The target is an EfeO-type cupredoxin-like domain-containing protein from Alteromonadales.

Target sequence: MLIITHKTKAATQEFRLTLKNHIFTPSEIIIPANTKVKLLIINQDNTIEEFDSFDLNREKVLFPKKIGRVFIGPLLPGRYEYFGEYFPHTARGIVIVEAKHVD

Starting minibinder sequence: EEIEYSDRELLIFILHMRIERYRKRSLSEYIRWVDRETRSPRGSEDDVEEWAEELQEILDFLGVSSPEELQELHEQYADRYERFKENRRRQRRQ

Here is the predicted structure of the unmutated complex.
């Protein structure tokens, strides 16, 4: 039986946000540039929200007490704002994209 | 003054926003477009999967079984959606 190296290709890197009391925590997350990542958004509220971002060109409904998944990138280094569509003054944050180490 | 929206209303408003964002003429057209993208992705399969999962979750939550039923619901909420948009624009200016 051929033994193939266990998942030699990189798995999609995951980052987590929590929505509680209409506030995203942490308010800033850092992801590597030029890399597609998976953002897991855990809605701990009993209400619908929508993760929305013009900068990221992404939107995702966040159902009560469920986890929303959204893919981000690849992106150039920069700051990418996002917000909750229904509580935009409190539910907001920034995805900070940083250049990777060049090997 | 606070305006409260039910979860059902918010999801219907989301569908309105999707139709507008992707420049579709109707919810039926939007649903067909998502279905076509799922079968023959032009872009990332992960992105298409997100769209399809979201749409299915919304339809399940609303308990809607046909495009005609959803279209009637969509039209029923049109005035409320316009008011929602005005409130959202006002909030963004604050």
């Amino acid at each position: 039986m051929l033994i193939i190296t266990h998942k030699t290709k990189a798995a999609t890197q995951e980052f987590r946000l929590t929505l509680k009391n209409h506030i995203f925590t942490p308010s800033e997350i850092i992801i590597p540039a030029n890399t597609k990542v998976k953002l897991l958004i855990i809605n701990q509220d009993n209400t619908i929200e929508e993760f929305d971002s013009f900068d990221l060109n992404r939107e995702k409904v966040l159902f009560p007490k469920k986890i929303g998944r959204v893919f981000i990138g690849p992106l150039l280094p920069g700051r990418y704002e996002y917000f909750g569509e229904y509580f935009p003054h409190t539910a907001r944050g920034i995805v900070i994209v940083e250049a990777k180490h060049v090997d | 003054e606070e305006i409260e929206y039910s979860d059902r209303e918010l999801l219907i408003f989301i569908l309105h926003m999707r139709i507008e964002r992707y420049r579709k003429r109707s919810l039926s057209e939007y649903i067909r477009w998502v279905d076509r993208e799922t079968r023959s992705p032009r872009g990332s399969e992960d992105d298409v999967e997100e769209w399809a999962e979201e749409l299915q979750e919304i339809l399940d939550f609303l308990g809607v079984s046909s495009p005609e039923e959803l279209q009637e619901l969509h039209e029923q909420y049109a005035d409320r959606y316009e008011r929602f948009k005005e409130n959202r624009r006002r909030q963004r200016r604050q």

All structures and changes in binding described here come from computation, not from experiment.

What does D7N do in the binder's first helix, where D7 rests against target I48 and hydrogen-bonds to its backbone?

The edit is predicted to improve binding, and this mutant becomes the incumbent, the design on which further edits are made. N7 keeps the I48 contacts, adds a hydrogen bond to the backbone of target N46 and lies against T47, though some contacts elsewhere lapse. Unlike aspartate, asparagine can donate hydrogen bonds as well as accept them, which probably suits the backbone of this loop.

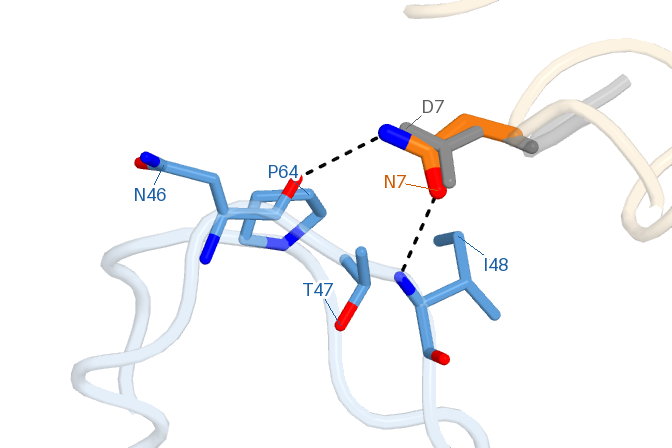
D7N, with the old side chain in gray, the new one in orange and target N46, T47, I48 and P64 in blue. Throughout, dashed lines are the polar contacts of just the one model drawn; the description keeps to bonds found in a majority of the models.

Binder R83, in helix 4, has no lasting contact with the target. What follows when R83E reverses its charge?

Predicted binding is about the same, so the incumbent stays. E83 does not engage the target either, and binder R88 loses its close packing with target E85 at no evident cost.

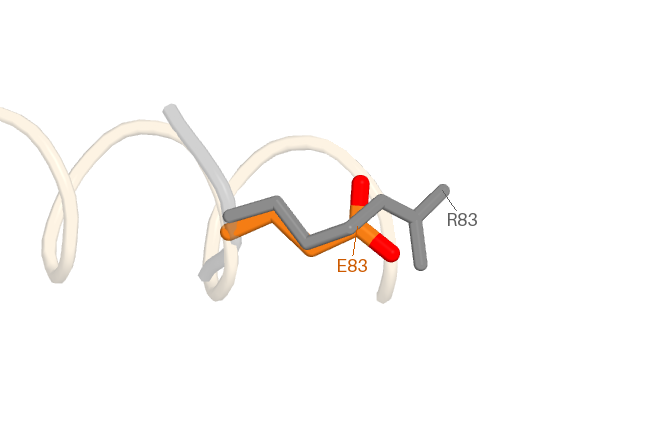
R83E, with no target residue near enough to show.

How does R88I fare, given that binder R88, also in helix 4, lies against target E85 and forms a salt bridge with it?

It is predicted to leave binding much as it was and is not kept. I88 only grazes target E85 and Y86. The salt bridge may be worth little overall, as is common when water competes for the charges.

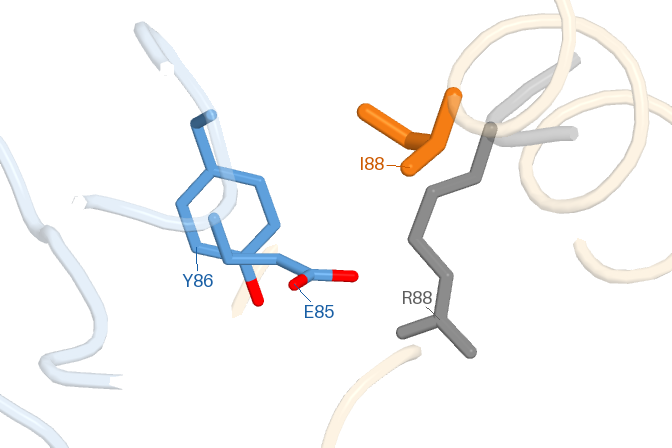
R88I beside target E85 and Y86.

What is the effect of Q94N, which shortens the binder's last residue, one with no stable hold on the target?

No real change in binding is predicted, and Q94 remains. N94 finds no partner either, so the length of this amide seems unimportant.

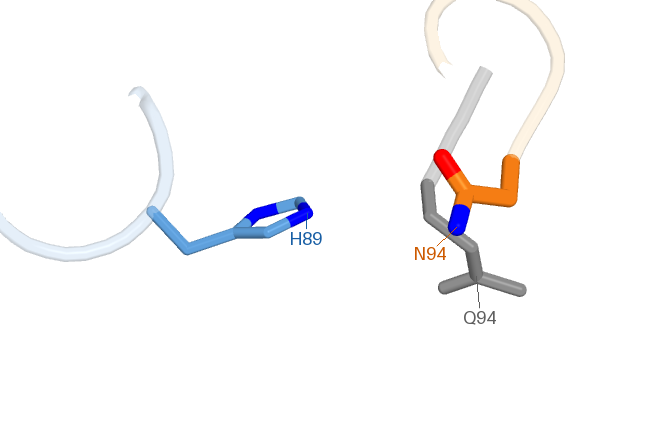
Q94N with target H89.

In helix 1, binder R21 forms a salt bridge with target E59. What happens with R21N?

The mutant is predicted to bind about as well as the incumbent, which stands. The short, neutral N21 makes no persistent contact. Binder R18 also pairs with target E59, which may make R21 dispensable.

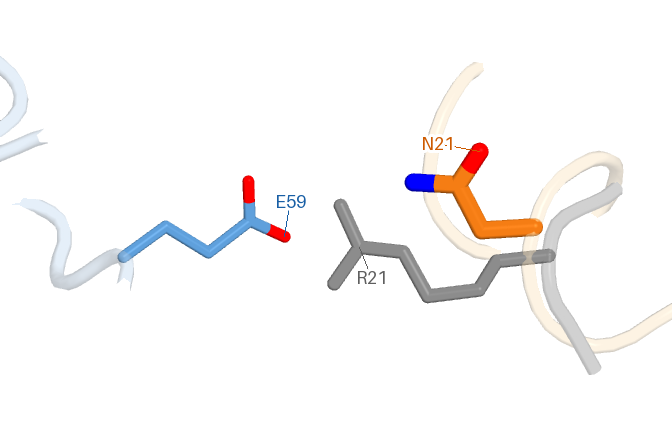
R21N near target E59.

Binder N7 hydrogen-bonds to the backbone of target N46 and I48 and sits against T47 and I48. What does N7V do?

This edit is predicted to impair binding severely and is dropped. V7 still touches target I48, but its side chain cannot form hydrogen bonds, and contacts gained by binder L10, I14 and R18 do not compensate. The order of asparagine, then aspartate, then valine suggests that this position depends on hydrogen bonding to the target's loop.

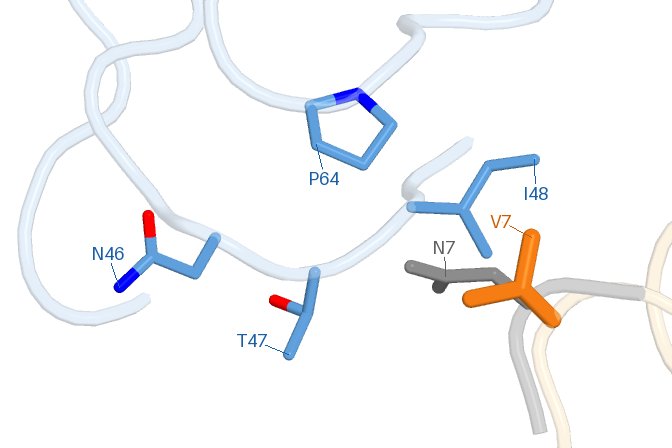
N7V with target N46, T47, I48 and P64.

What if R21G removes the binder side chain that bridges from position 21 to target E59?

Binding is predicted to hold roughly level, and the incumbent is retained. G21 has no regular contact with the target. Since both asparagine and glycine are tolerated, this salt bridge appears to add little.

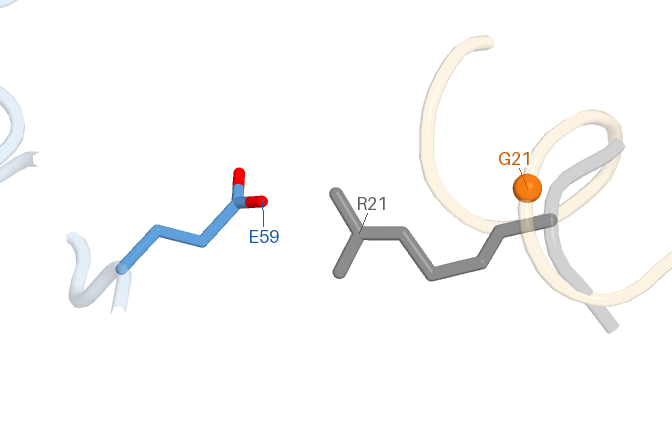
R21G near target E59.

Binder L11, in helix 1, nestles against target I48 and F63, binder R21 pairs with target E59, and binder Q94 is unengaged. How does L11Y/R21M/Q94Y compare with the incumbent?

Together the edits are predicted to impair binding greatly, and none is kept. Y11 meets target F63 and P64 but leaves I48, while M21 and Y94 have no lasting partners. Binder N7 loses touch with target T47, and binder R18 loses its salt bridge to target E59. A bulky tyrosine may unsettle helix 1, a plausible reading because positions 21 and 94 tolerate other edits, but L11Y is not tested alone.

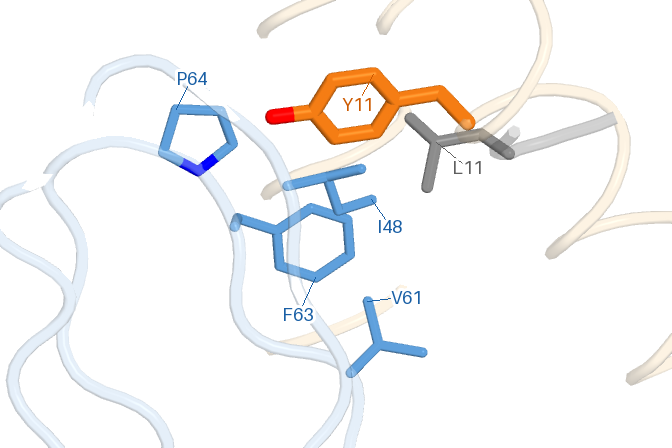
L11Y among target I48, V61, F63 and P64.

And what of L11A, which trims the same binder leucine where it meets target I48 and F63?

The prediction is for essentially unchanged binding, so L11 stays. A11 only brushes those residues, and binder E53 gains a salt bridge to target K60. Position 11 apparently need not be filled completely, and it may tolerate a gap more easily than extra bulk.

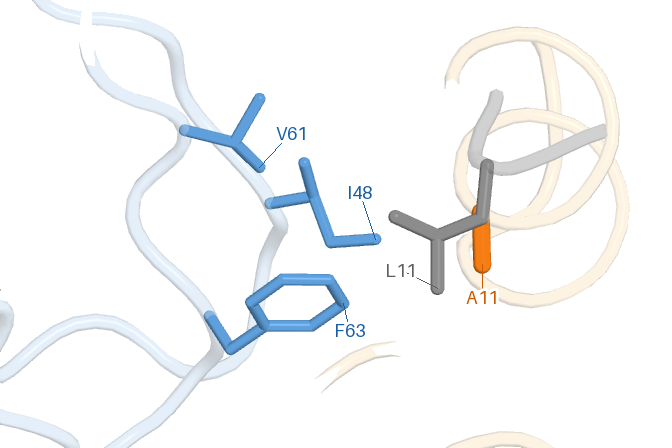
L11A with target I48, V61 and F63.

Binder T38 lies in helix 2 and makes no sustained contact with the target. What comes of T38A?

The mutant is predicted to improve binding and takes over as the incumbent. A38 is also off the interface, but binder D46 now leans on target K36 and binder E50 on target F71, while binder R88 loses packing with target E85. Alanine favors helices more than threonine does and may steady the fold, though no contact at position 38 explains the gain.

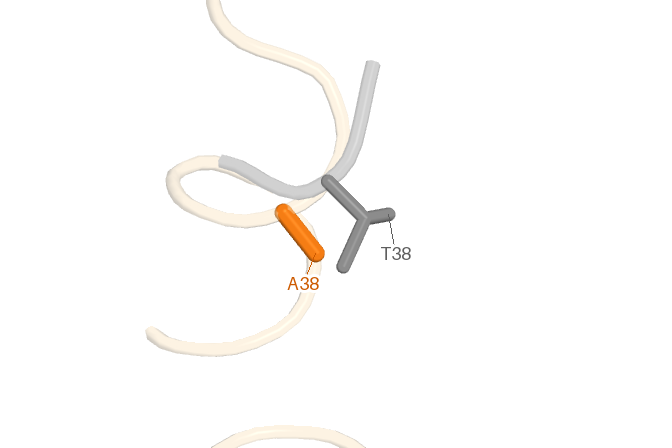
T38A, with no target residue close enough to draw.

Binder I14 in helix 1 touches target V61, and binder E57 in helix 3 touches target F63. Binder R88 bonds to the side chain and backbone of target E85 and lies against Y86. What does I14W/E57L/R88I do?

It is predicted to impair binding sharply, leaving the incumbent in place. W14 keeps target V61 and hydrogen-bonds to target E50, L57 stays on target F63, and I88 retains only target Y86. Helix 1 gains some contacts, but the new packing by binder D46 and E50 disappears. Tryptophan may be too large to let helices 1 and 3 settle together. However, although R88I alone was neutral earlier, I14W and E57L cannot be told apart here.

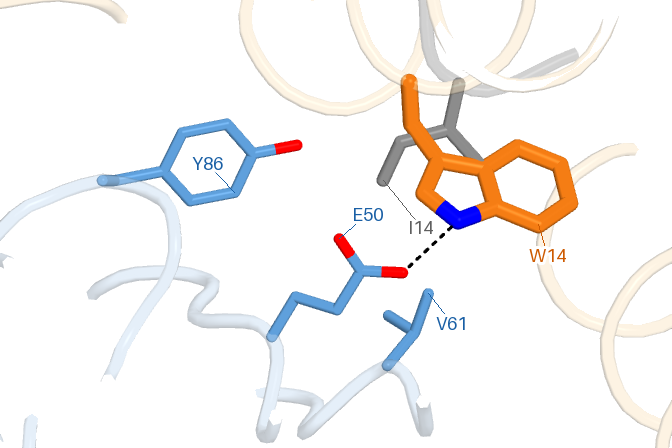
I14W with target E50, V61 and Y86.

What does R83E do in the incumbent that carries A38, where binder R83 still has no regular target partner?

Here it is predicted to improve binding, and it is carried forward. E83 itself stays out of contact. Binder L10 gains a backbone hydrogen bond to target Y86, binder M17 reaches target E85, and binder L11 shifts from target I48 to V61. The effect seems indirect, and the contacts do not show why it depends on the background. An edit that is neutral in one design can matter in a close relative.

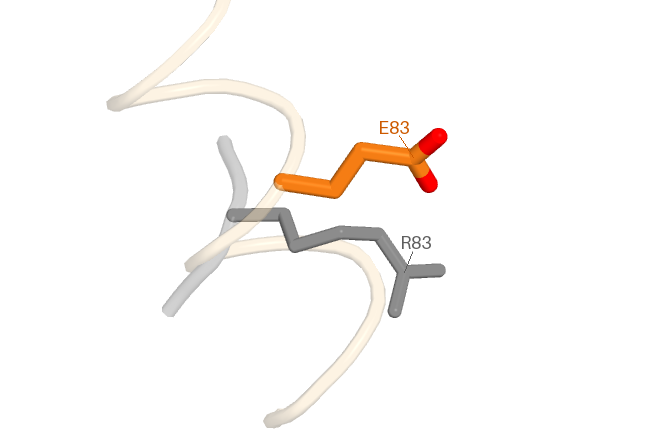
R83E, with no target residue within drawing range.

Binder I14 now sits against target E50, V61 and Y86, binder R18 forms salt bridges with target E50 and E59, and binder R88 bonds to target E85. How does I14K/R18H/R88I fare?

The combination is predicted to impair binding heavily and is set aside. K14 takes up salt bridges with target E50 and E59 but leaves Y86, H18 offers only a hydrogen bond to target E59, and I88 scarcely reaches the target. Lysine probably pays for shedding water beside target V61, and the shorter, mostly neutral histidine is unlikely to replace arginine between the glutamates. No single edit can be assigned the loss.

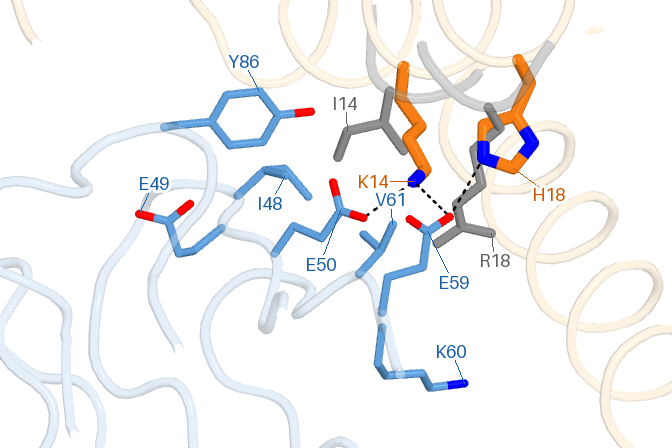
I14K and R18H with target residues including E50, E59, V61 and Y86.

In helix 3, binder F61 rests on target F63. What happens when F61Y adds a hydroxyl?

Predicted binding hardly moves, and the incumbent keeps F61. Y61 rests on the same target residue and gains no hydrogen bond, suggesting that the ring common to both side chains supplies the contact.

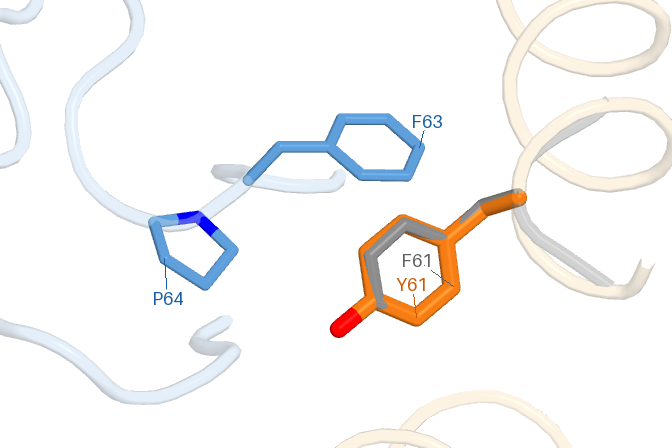
F61Y beside target F63 and P64.

What is the result of M17H, at a helix 1 position where the binder's methionine lies against target E85 and Y86?

Histidine is predicted to impair binding and is not adopted. H17 gives up those contacts and merely skims target E59. Binder L10 also loses its backbone hydrogen bond to target Y86, and binder I14 parts from target E50, despite gains elsewhere. The rigid, polar ring may fit poorly enough to shift its neighbors along the helix.

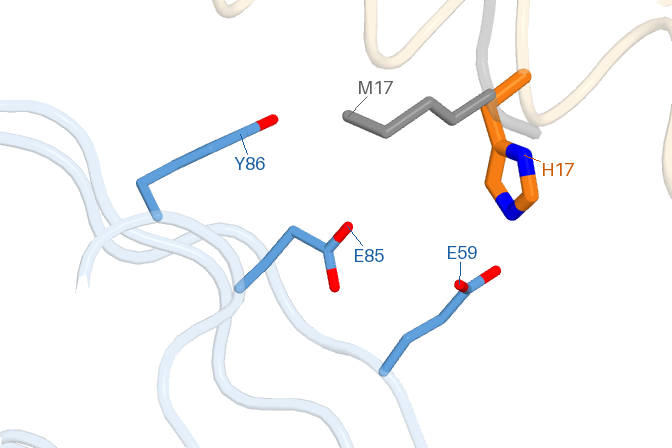
M17H with target E59, E85 and Y86.

Binder L10, in helix 1, touches target I48 and Y86, and its backbone hydrogen-bonds to Y86. What does L10K change?

Binding is expected to stay about the same, so L10 remains. K10 preserves these contacts and adds a hydrogen bond to the backbone of target I48. Lysine's hydrocarbon stem probably stands in for leucine, while the new bond may only offset the cost of bringing a charge to the interface.

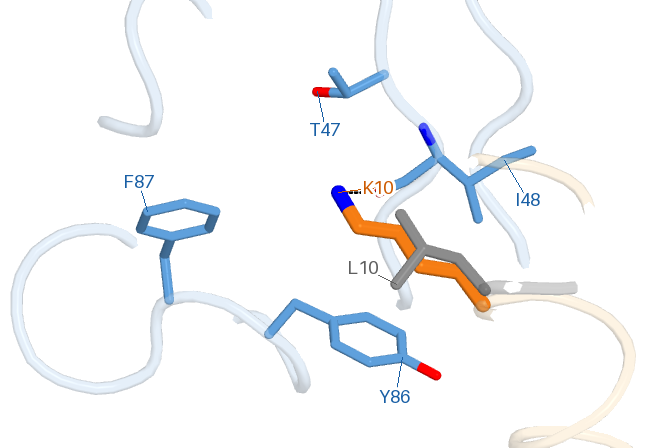
L10K among target T47, I48, Y86 and F87.

How does E53F compare, given that binder E53 in helix 3 forms a salt bridge with target R69?

It makes no appreciable difference to predicted binding and is not retained. F53 has only a glancing contact with target R69. Like the pairs at binder positions 21 and 88, this one seems to contribute little by itself.

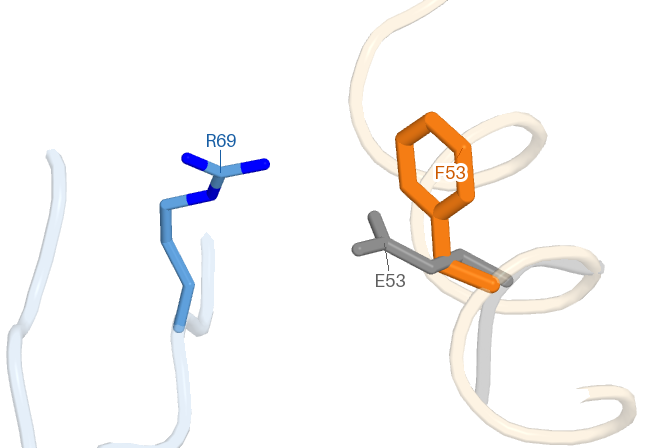
E53F beside target R69.

Binder M17 touches target E85 and Y86, whereas binder P41 in a loop and A52 in helix 3 have no lasting target contacts. What does M17S/P41A/A52N do?

These edits are predicted to improve binding, and all pass into the incumbent. None of the new side chains holds on to the target. Binder L11 regains target I48, binder R21 moves its packing from target E59 to F54, and binder E50 trades salt bridges with target K60 and R69 for a backbone hydrogen bond to K60. The binder may be settling differently, but no edit can be singled out. Methionine is evidently not essential, so the trouble with H17 may be the ring it introduces more than the contacts it removes.

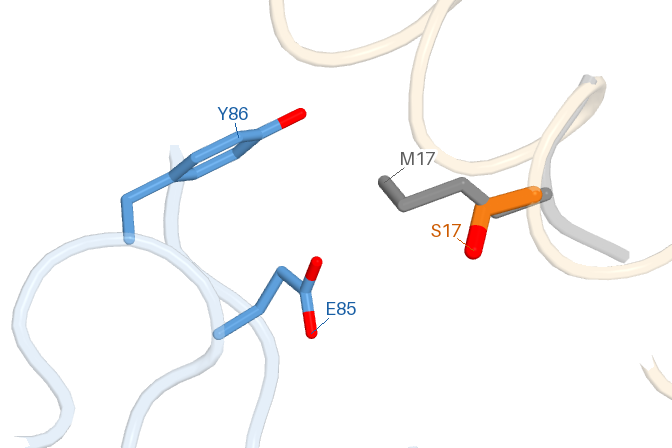
M17S with target E85 and Y86.

What follows from E53G, which removes the binder side chain paired with target R69?

Binding is predicted to be about equal, and the incumbent stands. G53 makes no stable contact with the target. As with phenylalanine, the salt bridge appears expendable.

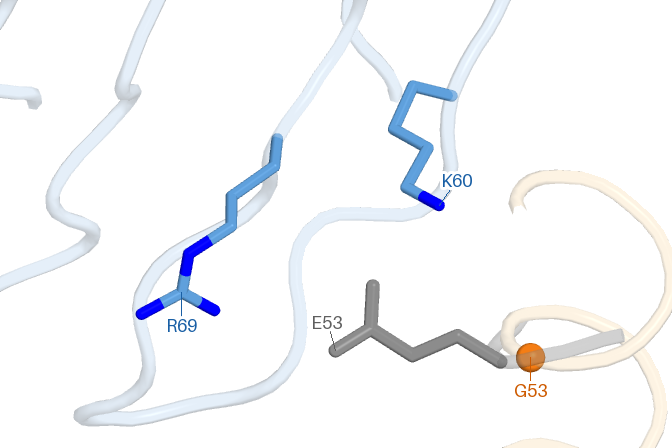
E53G near target K60 and R69.

The best design overall is D7N/M17S/T38A/P41A/A52N/R83E. It is predicted to bind far better than the start, and its interface is modelled with confidence.

Final sequence: EEIEYSNRELLIFILHSRIERYRKRSLSEYIRWVDREARSARGSEDDVEEWNEELQEILDFLGVSSPEELQELHEQYADRYEEFKENRRRQRRQ

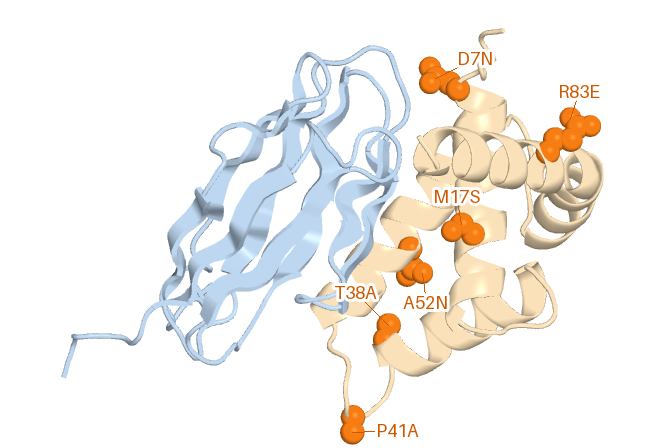
The final complex, with the target in pale blue, the binder in pale orange and side chains that differ from the start as orange spheres.

Against this target, the predictions most clearly favor asparagine at binder position 7, hydrogen-bonded to the backbone of target N46 and I48. Further along helix 1, they favor moderately sized nonpolar side chains at positions 10, 11 and 14, covering target I48, V61 and Y86, although lysine at 10 and alanine at 11 are tolerated. They also appear to favor binder R18 between target E50 and E59. The evidence for positions 14 and 18 comes only from combined edits.

In helix 3, the favored design places an aromatic ring at position 61 against target F63, and binder E50 and E54 hydrogen-bond to the backbone of target F71 and V61, respectively, though neither glutamate is varied. The salt bridges from binder positions 21, 53 and 88 can each be lost at little predicted cost, while A38 and, in its presence, E83 seem to help from outside the interface.

The predictions argue against valine at binder position 7 and histidine at 17. With less certainty about the individual edits, they also disfavor large aromatics at 11 or 14, and lysine at 14 combined with histidine at 18.